# Side-chain edits in a minibinder against an HxlR-family regulator

The binder covers a mostly helical surface on an HxlR-family transcriptional regulator from Dyella. Helices from the early, middle and late parts of the target sequence contribute to this site, together with short stretches of loop, and they present a mixture of aliphatic, aromatic and polar side chains.

The target sequence, which may be one domain of the protein, is: MIQDEATTYVCPVELALQAIVGKWKPAILWELTAGARRFSELQSALPGIAHKVLSQQLAQLQRDGMVMRSEPASDAPPGYMLTLLGGTLRPALDALAQWGKAHGDRVSANAQEMNRHR

The starting binder has 73 residues: SNDDDLDYDDEFVAMLRRALAAAREAIDEAEAAGGSPEVLNSSGFSLATLRLIYLILSAQLRHAERKLRAKRQ

Here is the predicted structure of the unmutated complex.
Amino acid sequence: MIQDEATTYVCPVELALQAIVGKWKPAILWELTAGARRFSELQSALPGIAHKVLSQQLAQLQRDGMVMRSEPASDAPPGYMLTLLGGTLRPALDALAQWGKAHGDRVSANAQEMNRHR
Amino acid sequence: SNDDDLDYDDEFVAMLRRALAAAREAIDEAEAAGGSPEVLNSSGFSLATLRLIYLILSAQLRHAERKLRAKRQ
């Protein structure tokens, strides 16, 4: 099987980061570090994400081995949770979350506000 | 629209560039101060953590740029 981009070696750090690269994947994974979540809880925690997008992202994360369905072994509600592998990403996810909180005004500066009047 | 929720755009890329620049500045400041990788700066970040953040943001930016380029083709 040879459907690779070809060309060059890939840094091992970059390979590990493939699991969290994307507009929504880091945010989804970070929400799940706090525990299992139902689909609706995830969608509520991620304003602006469409239902179809969240479904697709969760499916990709499951395929990559980062997320699994929460099985109701008892009365626990069904949902999504981190796998053991996904849980190992917590230090990186926490660092990103702290960065975003510390620098949110600077990095998320509303482009609309900046364009409105410089 | 739903497409904006799935797709990358110039605003998202610009946000990543600003985040990467902020991380670079913090790294440069910590290195200039002779900081150890484990000493926290005023915002609570170690040099080691700042370098990790930089690598993650760099990967995010490369991915976003590839997606945006592919969308325009």
């Amino acid at each position: 099987m040879i459907q690779d981009e070809a060309t060059t070696y890939v840094c091992p750090v970059e390979l590990a980061l493939q699991a969290i690269v994307g507009k929504w994947k880091p945010a989804i994974l970070w929400e799940l570090t706090a525990g299992a979540r139902r689909f609706s809880e995830l969608q509520s925690a991620l304003p602006g994400i469409a239902h179809k997008v969240l479904s697709q992202q969760l499916a990709q994360l499951q395929r990559d081995g980062m997320v699994m369905r929460s099985e109701p072994a008892s009365d626990a509600p069904p949902g999504y949770m981190l796998t053991l592998l996904g849980g190992t990403l917590r230090p990186a996810l926490d660092a990103l979350a702290q960065w975003g909180k510390a620098h949110g005004d600077r990095v998320s500066a509303n482009a609309q506000e900046m364009n409105r009047h410089r | 629209s739903n497409d904006d929720d799935l797709d990358y755009d110039d605003e998202f890329v610009a946000m990543l560039r600003r985040a990467l620049a902020a991380a670079r500045e913090a790294i440069d400041e910590a290195e200039a101060a002779g900081g150890s990788p484990e000493v926290l700066n005023s915002s609570g970040f170690s040099l080691a953590t700042l370098r990790l953040i930089y690598l993650i943001l760099s990967a995010q930016l490369r991915h976003a740029e590839r997606k945006l380029r592919a969308k325009r083709q």

In the starting design, helix 1 of the binder lies against target K23, W99, R106 and V107. Helix 2 runs from target A92, A95, L96 and W99 across to the stretch between E14 and G22. Binder Y8, in the N-terminal loop, and binder F45, in the loop between the helices, also reach the target.

All structures and effects described here come from computation, not from experiment. Each step makes one edit to the running best, initially the starting design, and is compared with it.

## Step 1: A23Y

With A23Y in helix 1, predicted binding is reduced. The original alanine rests its methyl group against target W99. The tyrosine variant cannot be placed reliably, so its contacts are unknown, but a large ring probably does not fit where the helix comes so close to the tryptophan. Alanine stays.

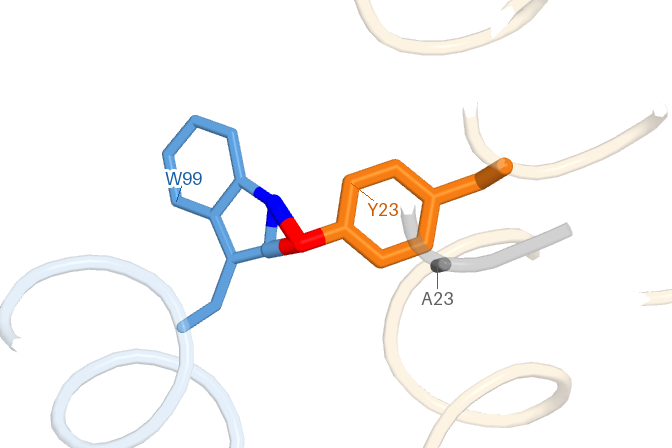
A23Y beside target W99, with the old side chain in gray, the new one in orange and the target in blue. Here and below, any dashes link polar atoms that lie close in one sampled model; some don't hold up in repeat predictions, and the text doesn't count them.

## Step 2: I53Y

Predicted binding is reduced by I53Y in helix 2. The isoleucine makes nonpolar contact with target A95 and W99, whereas tyrosine yields no dependable model of the complex. Its longer, rigid ring and polar tip may be a poor match for this space, and the edit is dropped.

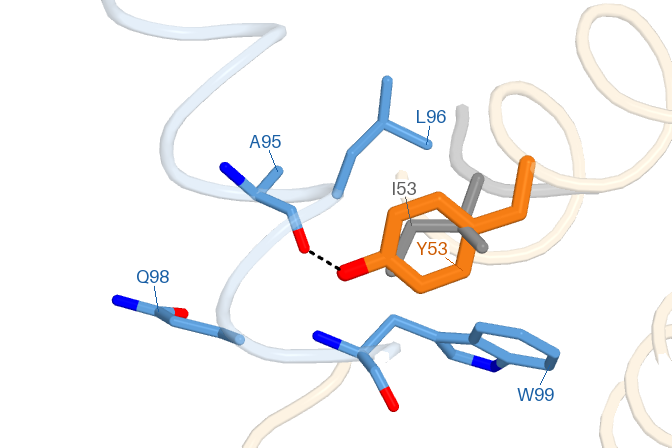
I53Y with target A95, L96, Q98 and W99.

## Step 3: F45T

The edit F45T, in the loop between the helices, reduces predicted binding. Phenylalanine spreads over target Q98, W99 and A102. How the threonine variant sits is uncertain, although so short and polar a side chain is unlikely to cover the same patch. The starting design remains the running best.

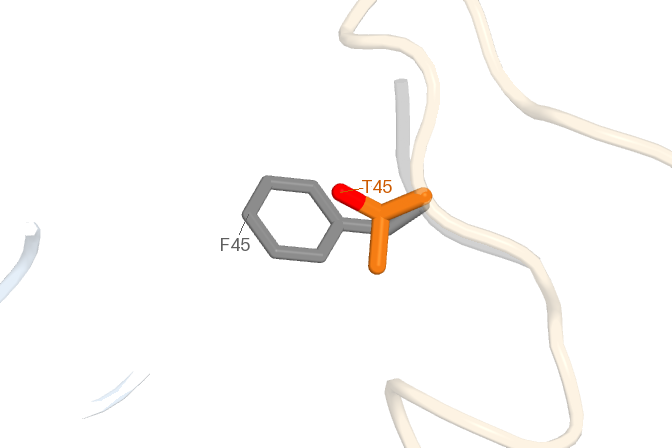
F45T, with the old binder laid onto the new pose and no target residue near enough to draw.

## Step 4: F12Y

With F12Y in helix 1, predicted binding is greatly improved. Both rings lie against target K23, and the added hydroxyl shows no hydrogen bond to the target. The new contacts arise in the binder's N-terminal loop, where D3 meets target Q56 and the backbone of D7 hydrogen-bonds to target K23. Tyrosine may therefore act indirectly, by helping to position that loop. F12Y is carried forward.

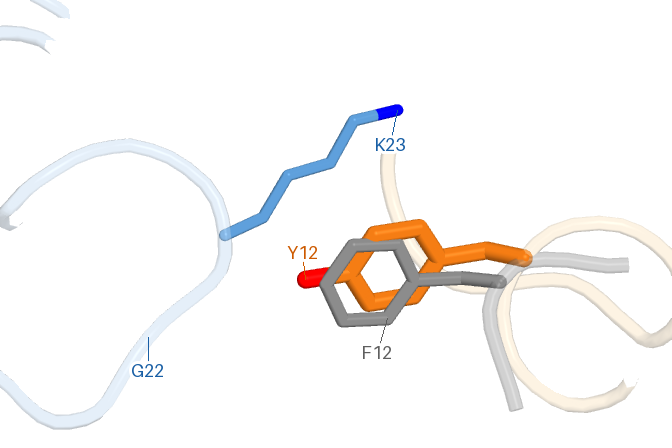
F12Y beside target G22 and K23.

## Step 5: A26E

A26E, further along helix 1, greatly improves predicted binding. Alanine has no consistent contact with the target, while glutamate reaches far enough to hydrogen-bond to target W99 and H103. A carboxylate suits these rings, whose NH groups can donate hydrogen bonds, and this plausibly explains the gain. Nearby packing also shifts: binder A19 and L57 come against W99 as binder L50 loosens. The running best now carries F12Y and A26E.

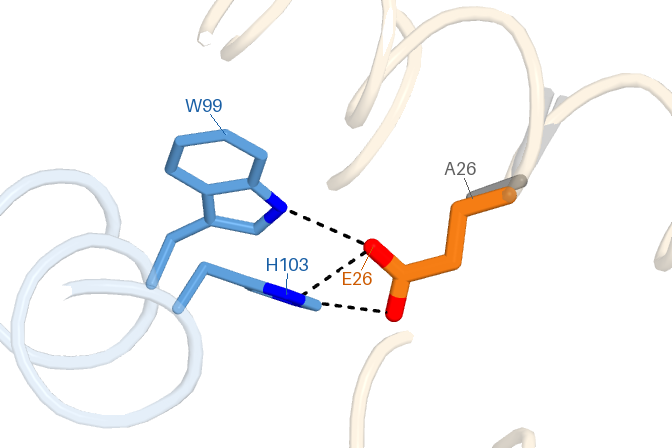
A26E with target W99 and H103.

## Step 6: E25W

Predicted binding is essentially unchanged by E25W in helix 1. The glutamate forms a salt bridge with target R106, and tryptophan gives this up without finding a lasting contact of its own. The bridge seems to contribute little, as is common for charge pairs exposed to water. The running best keeps E25.

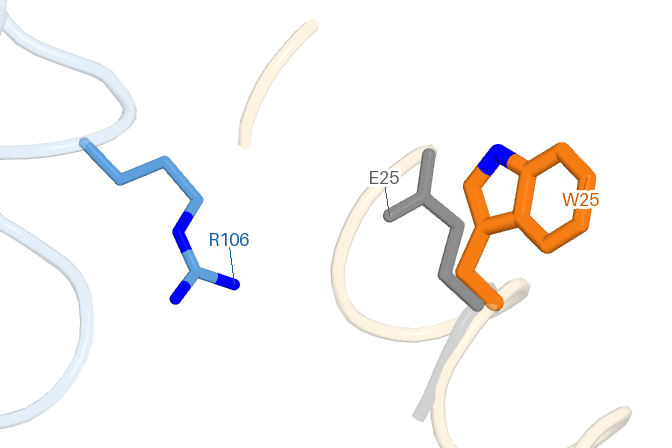
E25W beside target R106.

## Step 7: D3W

D3W, in the N-terminal loop, leaves predicted binding about the same. Aspartate touches target Q56 and hydrogen-bonds to it. Tryptophan extends across target K52, V53 and Q56, and both its backbone and that of binder S1 hydrogen-bond to Q56. The wider footprint brings no evident benefit, perhaps because it only makes up for the lost side-chain bond. The edit is not kept.

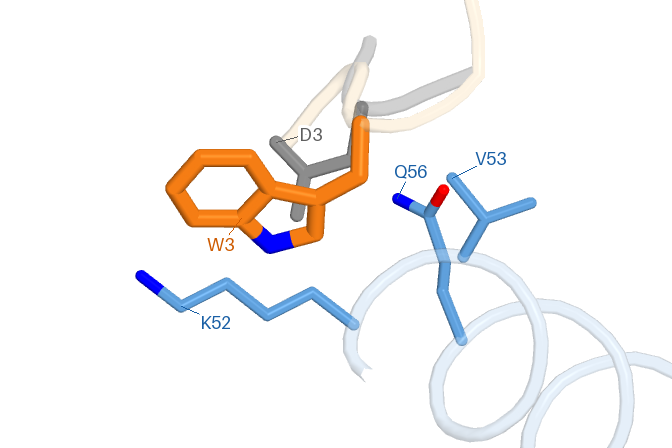
D3W with target K52, V53 and Q56.

## Step 8: D7W

With D7W, in the same loop, predicted binding is sharply reduced. Aspartate hydrogen-bonds to target W24, lies against it, and bonds through its backbone to target K23. Tryptophan still touches both residues but loses the hydrogen bonding. Elsewhere, binder I56 gains contact with target I20, and binder R62 loses its salt bridge to target E14. The likely cost is the polar anchoring of the loop, which bulk does not replace. D7 stays.

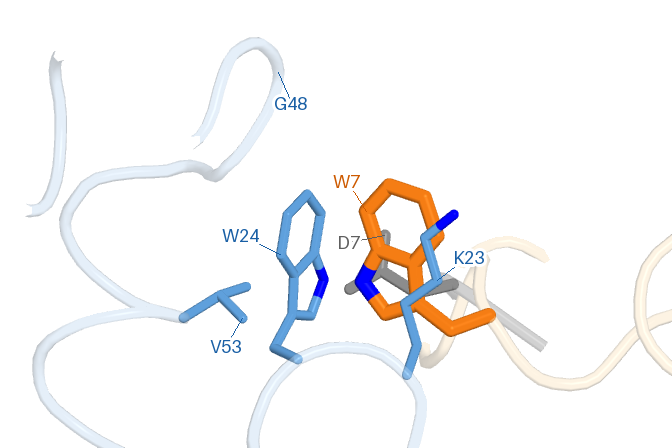
D7W among target K23, W24, G48 and V53.

## Step 9: I53T

I53T in helix 2 strongly reduces predicted binding. Threonine contacts target W99 just as isoleucine does, and binder L57 gains contact with target L96, so the pattern of contacts does not explain the loss. Threonine probably covers less of the ring and puts a hydroxyl in nonpolar surroundings. Taken with I53Y, this suggests a need for a medium-sized hydrophobic side chain, and isoleucine is retained.

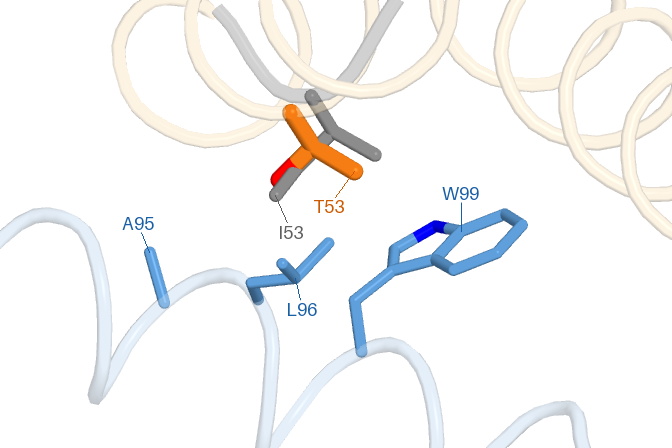
I53T with target A95, L96 and W99.

## Step 10: Y12R

Predicted binding is greatly reduced by Y12R. Arginine preserves the contact with target K23 and adds a hydrogen bond to the backbone of target G22. Binder D7, however, loses its hold on target K23 and W24. This supports the idea that the ring at position 12 steadies the N-terminal loop, a role that one local bond apparently cannot replace. Y12 stays.

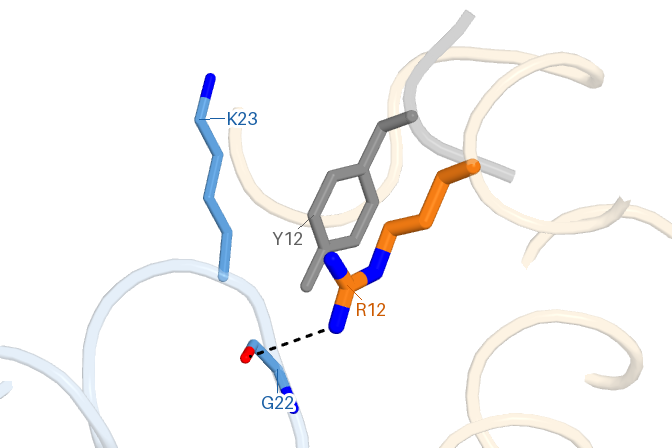
Y12R beside target G22 and K23.

## Step 11: F45L

Under F45L, predicted binding is reduced. Leucine still meets target Q98 and W99 but no longer reaches A102, while the backbone of binder S43 gains a hydrogen bond to Q98. Since both leucine and threonine fall short, this loop position seems to benefit from the breadth of an aromatic ring. Phenylalanine is retained.

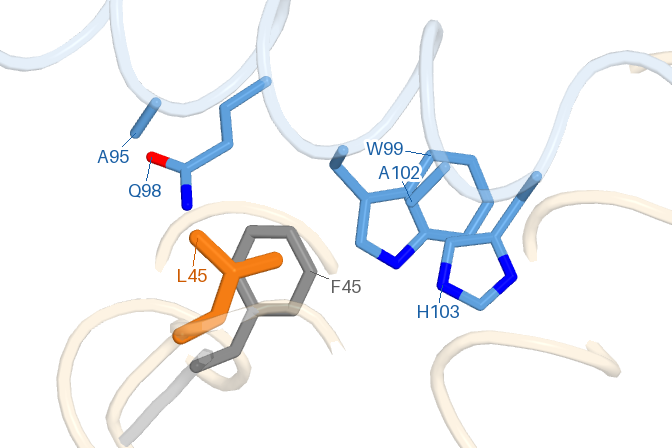
F45L with target A95, Q98, W99, A102 and H103.

## Step 12: L50V

L50V in helix 2 makes no appreciable difference to predicted binding. In the running best, leucine only grazes target W99, and valine does the same. There is apparently little to lose by shortening such a peripheral side chain. The running best keeps L50.

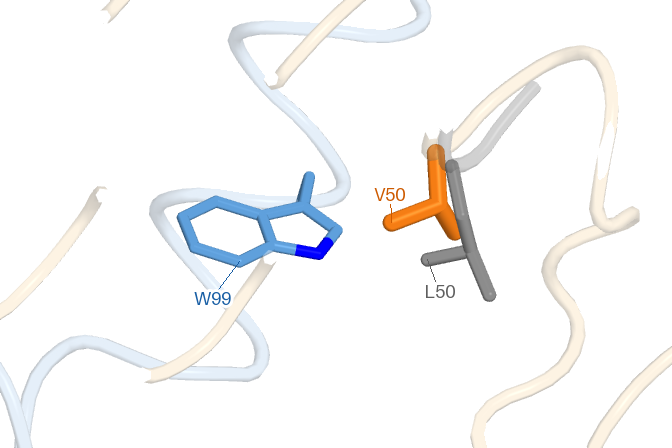
L50V near target W99.

## Step 13: Y12W

With Y12W, predicted binding is about unchanged. Tryptophan lies against target K23 as tyrosine does, and binder D7 keeps its contacts. The salt bridge from binder R62 to target E14 disappears without evident cost. Both side chains combine an aromatic surface with a polar group, which may be what sets them apart from phenylalanine. Tyrosine remains in place.

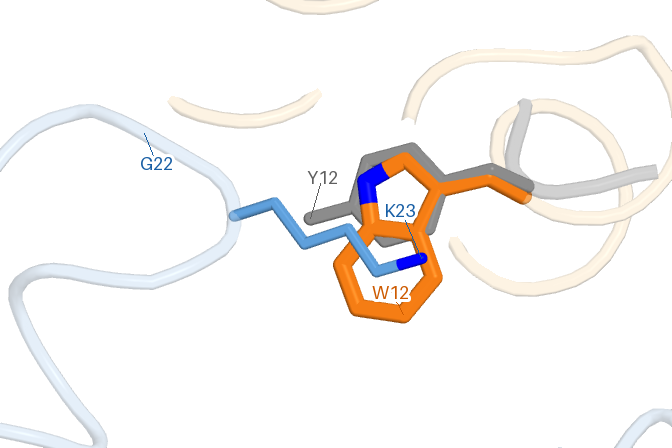
Y12W beside target G22 and K23.

## Step 14: T49F

Predicted binding is sharply reduced by T49F in helix 2. Threonine only brushes target A95, whereas phenylalanine presses against both A95 and W99. At the same time, binder L52 loses contact with target A92. The ring may act as a wedge that keeps this part of the helix from settling, and the edit is dropped.

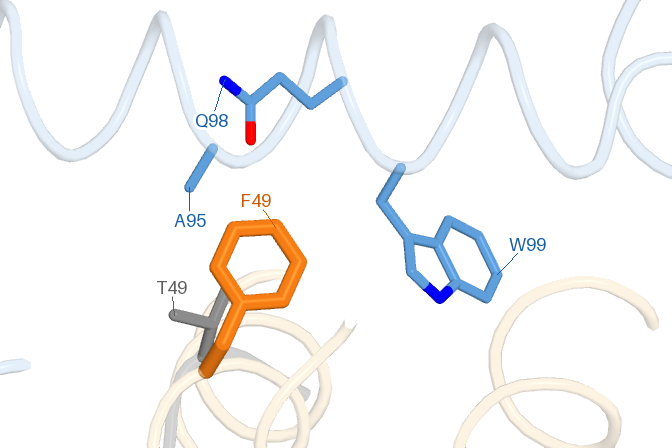
T49F with target A95, Q98 and W99.

## Step 15: E26S

E26S reduces predicted binding. The glutamate's hydrogen bonds to target W99 and H103 vanish, leaving serine with only a faint contact to H103. Serine can form hydrogen bonds but, like the original alanine, appears too short to make them here. E26 is retained.

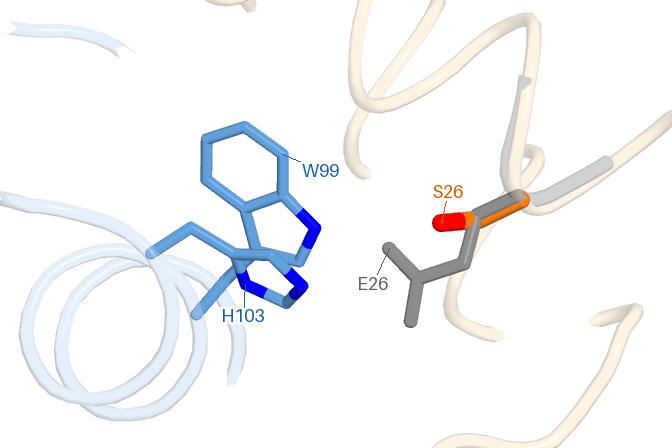
E26S with target W99 and H103.

## Step 16: A23M

With A23M, predicted binding is strongly reduced. Methionine contacts target W99 as alanine does, but in helix 2 binder L57 moves from target W99 to L96, and binder L52 parts from target A92. Together with A23Y, this suggests that even a flexible side chain crowds the site if it is large, disturbing the fit of the neighboring helix. Alanine stays.

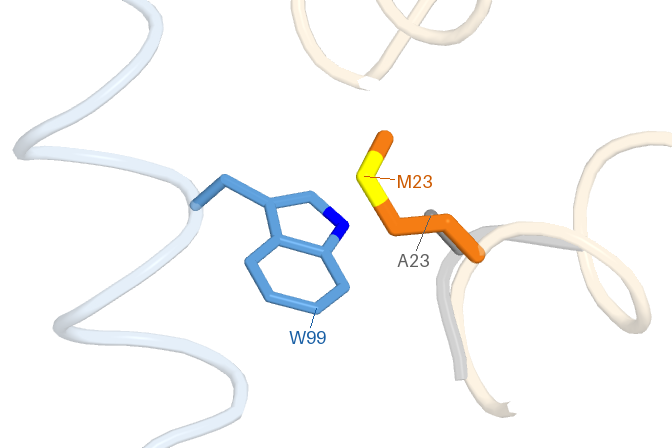
A23M beside target W99.

## Step 17: E25G

Predicted binding holds roughly level with E25G. Glycine makes no stable contact with the target, so the salt bridge to target R106 is lost, and the one between binder R62 and target E14 goes too. Tolerance of both glycine and tryptophan implies that position 25 matters little to the modelled interface. The running best is unaltered.

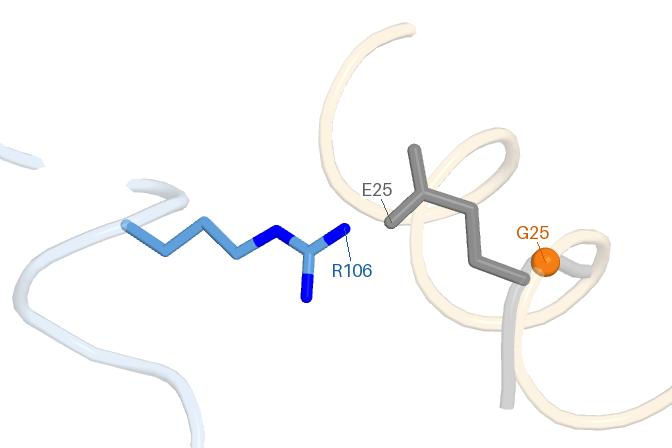
E25G beside target R106.

## Step 18: Y12A

Y12A greatly reduces predicted binding. Alanine cannot maintain the contact with target K23, and binder D7 no longer touches or hydrogen-bonds to target W24. A new contact between binder D5 and target V53 does not compensate. As with arginine, removing the ring appears to unsettle the N-terminal loop, and tyrosine is kept.

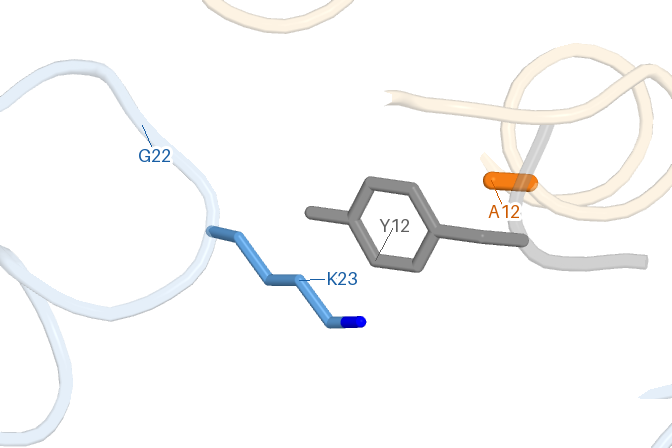
Y12A beside target G22 and K23.

## Step 19: L57I

With L57I in helix 2, predicted binding is effectively unchanged. Leucine and isoleucine both rest against target W99. They are alike in size and hydrophobicity, and the site seems indifferent to where the chain branches. L57 stays.

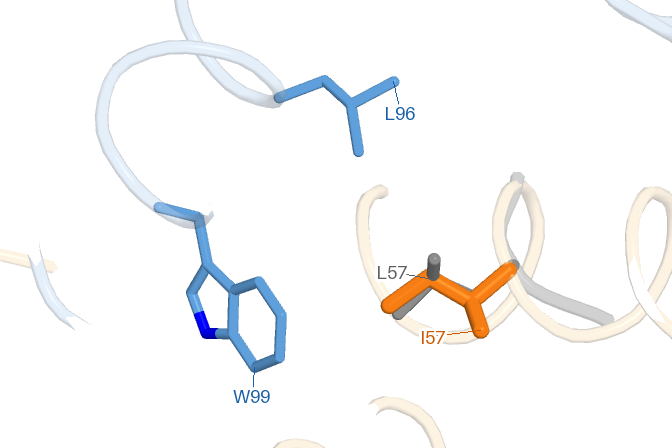
L57I with target L96 and W99.

## The resulting design

The best design in the series carries F12Y and A26E. Its predicted binding is greatly improved over the start, and its interface is modelled with confidence.

Its sequence is: SNDDDLDYDDEYVAMLRRALAAAREEIDEAEAAGGSPEVLNSSGFSLATLRLIYLILSAQLRHAERKLRAKRQ

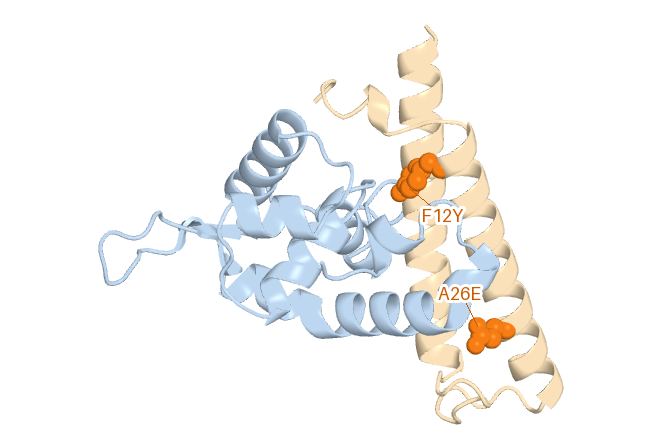
The whole final complex, with the target in pale blue, the binder in pale orange and the side chains changed by F12Y and A26E as orange spheres.

## What the target asks of a binder

The predictions favor a close fit around target W99. On the binder, this means a small residue such as alanine at 23, a medium-sized hydrophobic one such as isoleucine at 53, and a broad aromatic ring at 45, with either leucine or isoleucine at 57. At the edge of this cluster, position 26 is best served, among the residues tried, by glutamate, which has the reach to hydrogen-bond to target W99 and H103.

Around target K23 and W24, the predictions favor tyrosine or tryptophan at binder position 12, together with the hydrogen bonding of aspartate at 7. Binder Y8, R18, I56 and Q60 also contact the target in the models, but no edit tests their importance. Binder positions 3, 25 and 50 tolerate the replacements tried.

The predictions argue against bulk at binder positions 23 and 49, tyrosine or threonine at 53, a smaller side chain at 26 or 45, loss of the ring at 12, and tryptophan at 7. Several of these edits add a local contact while weakening predicted binding, so a new contact is best judged alongside what it displaces elsewhere in the interface.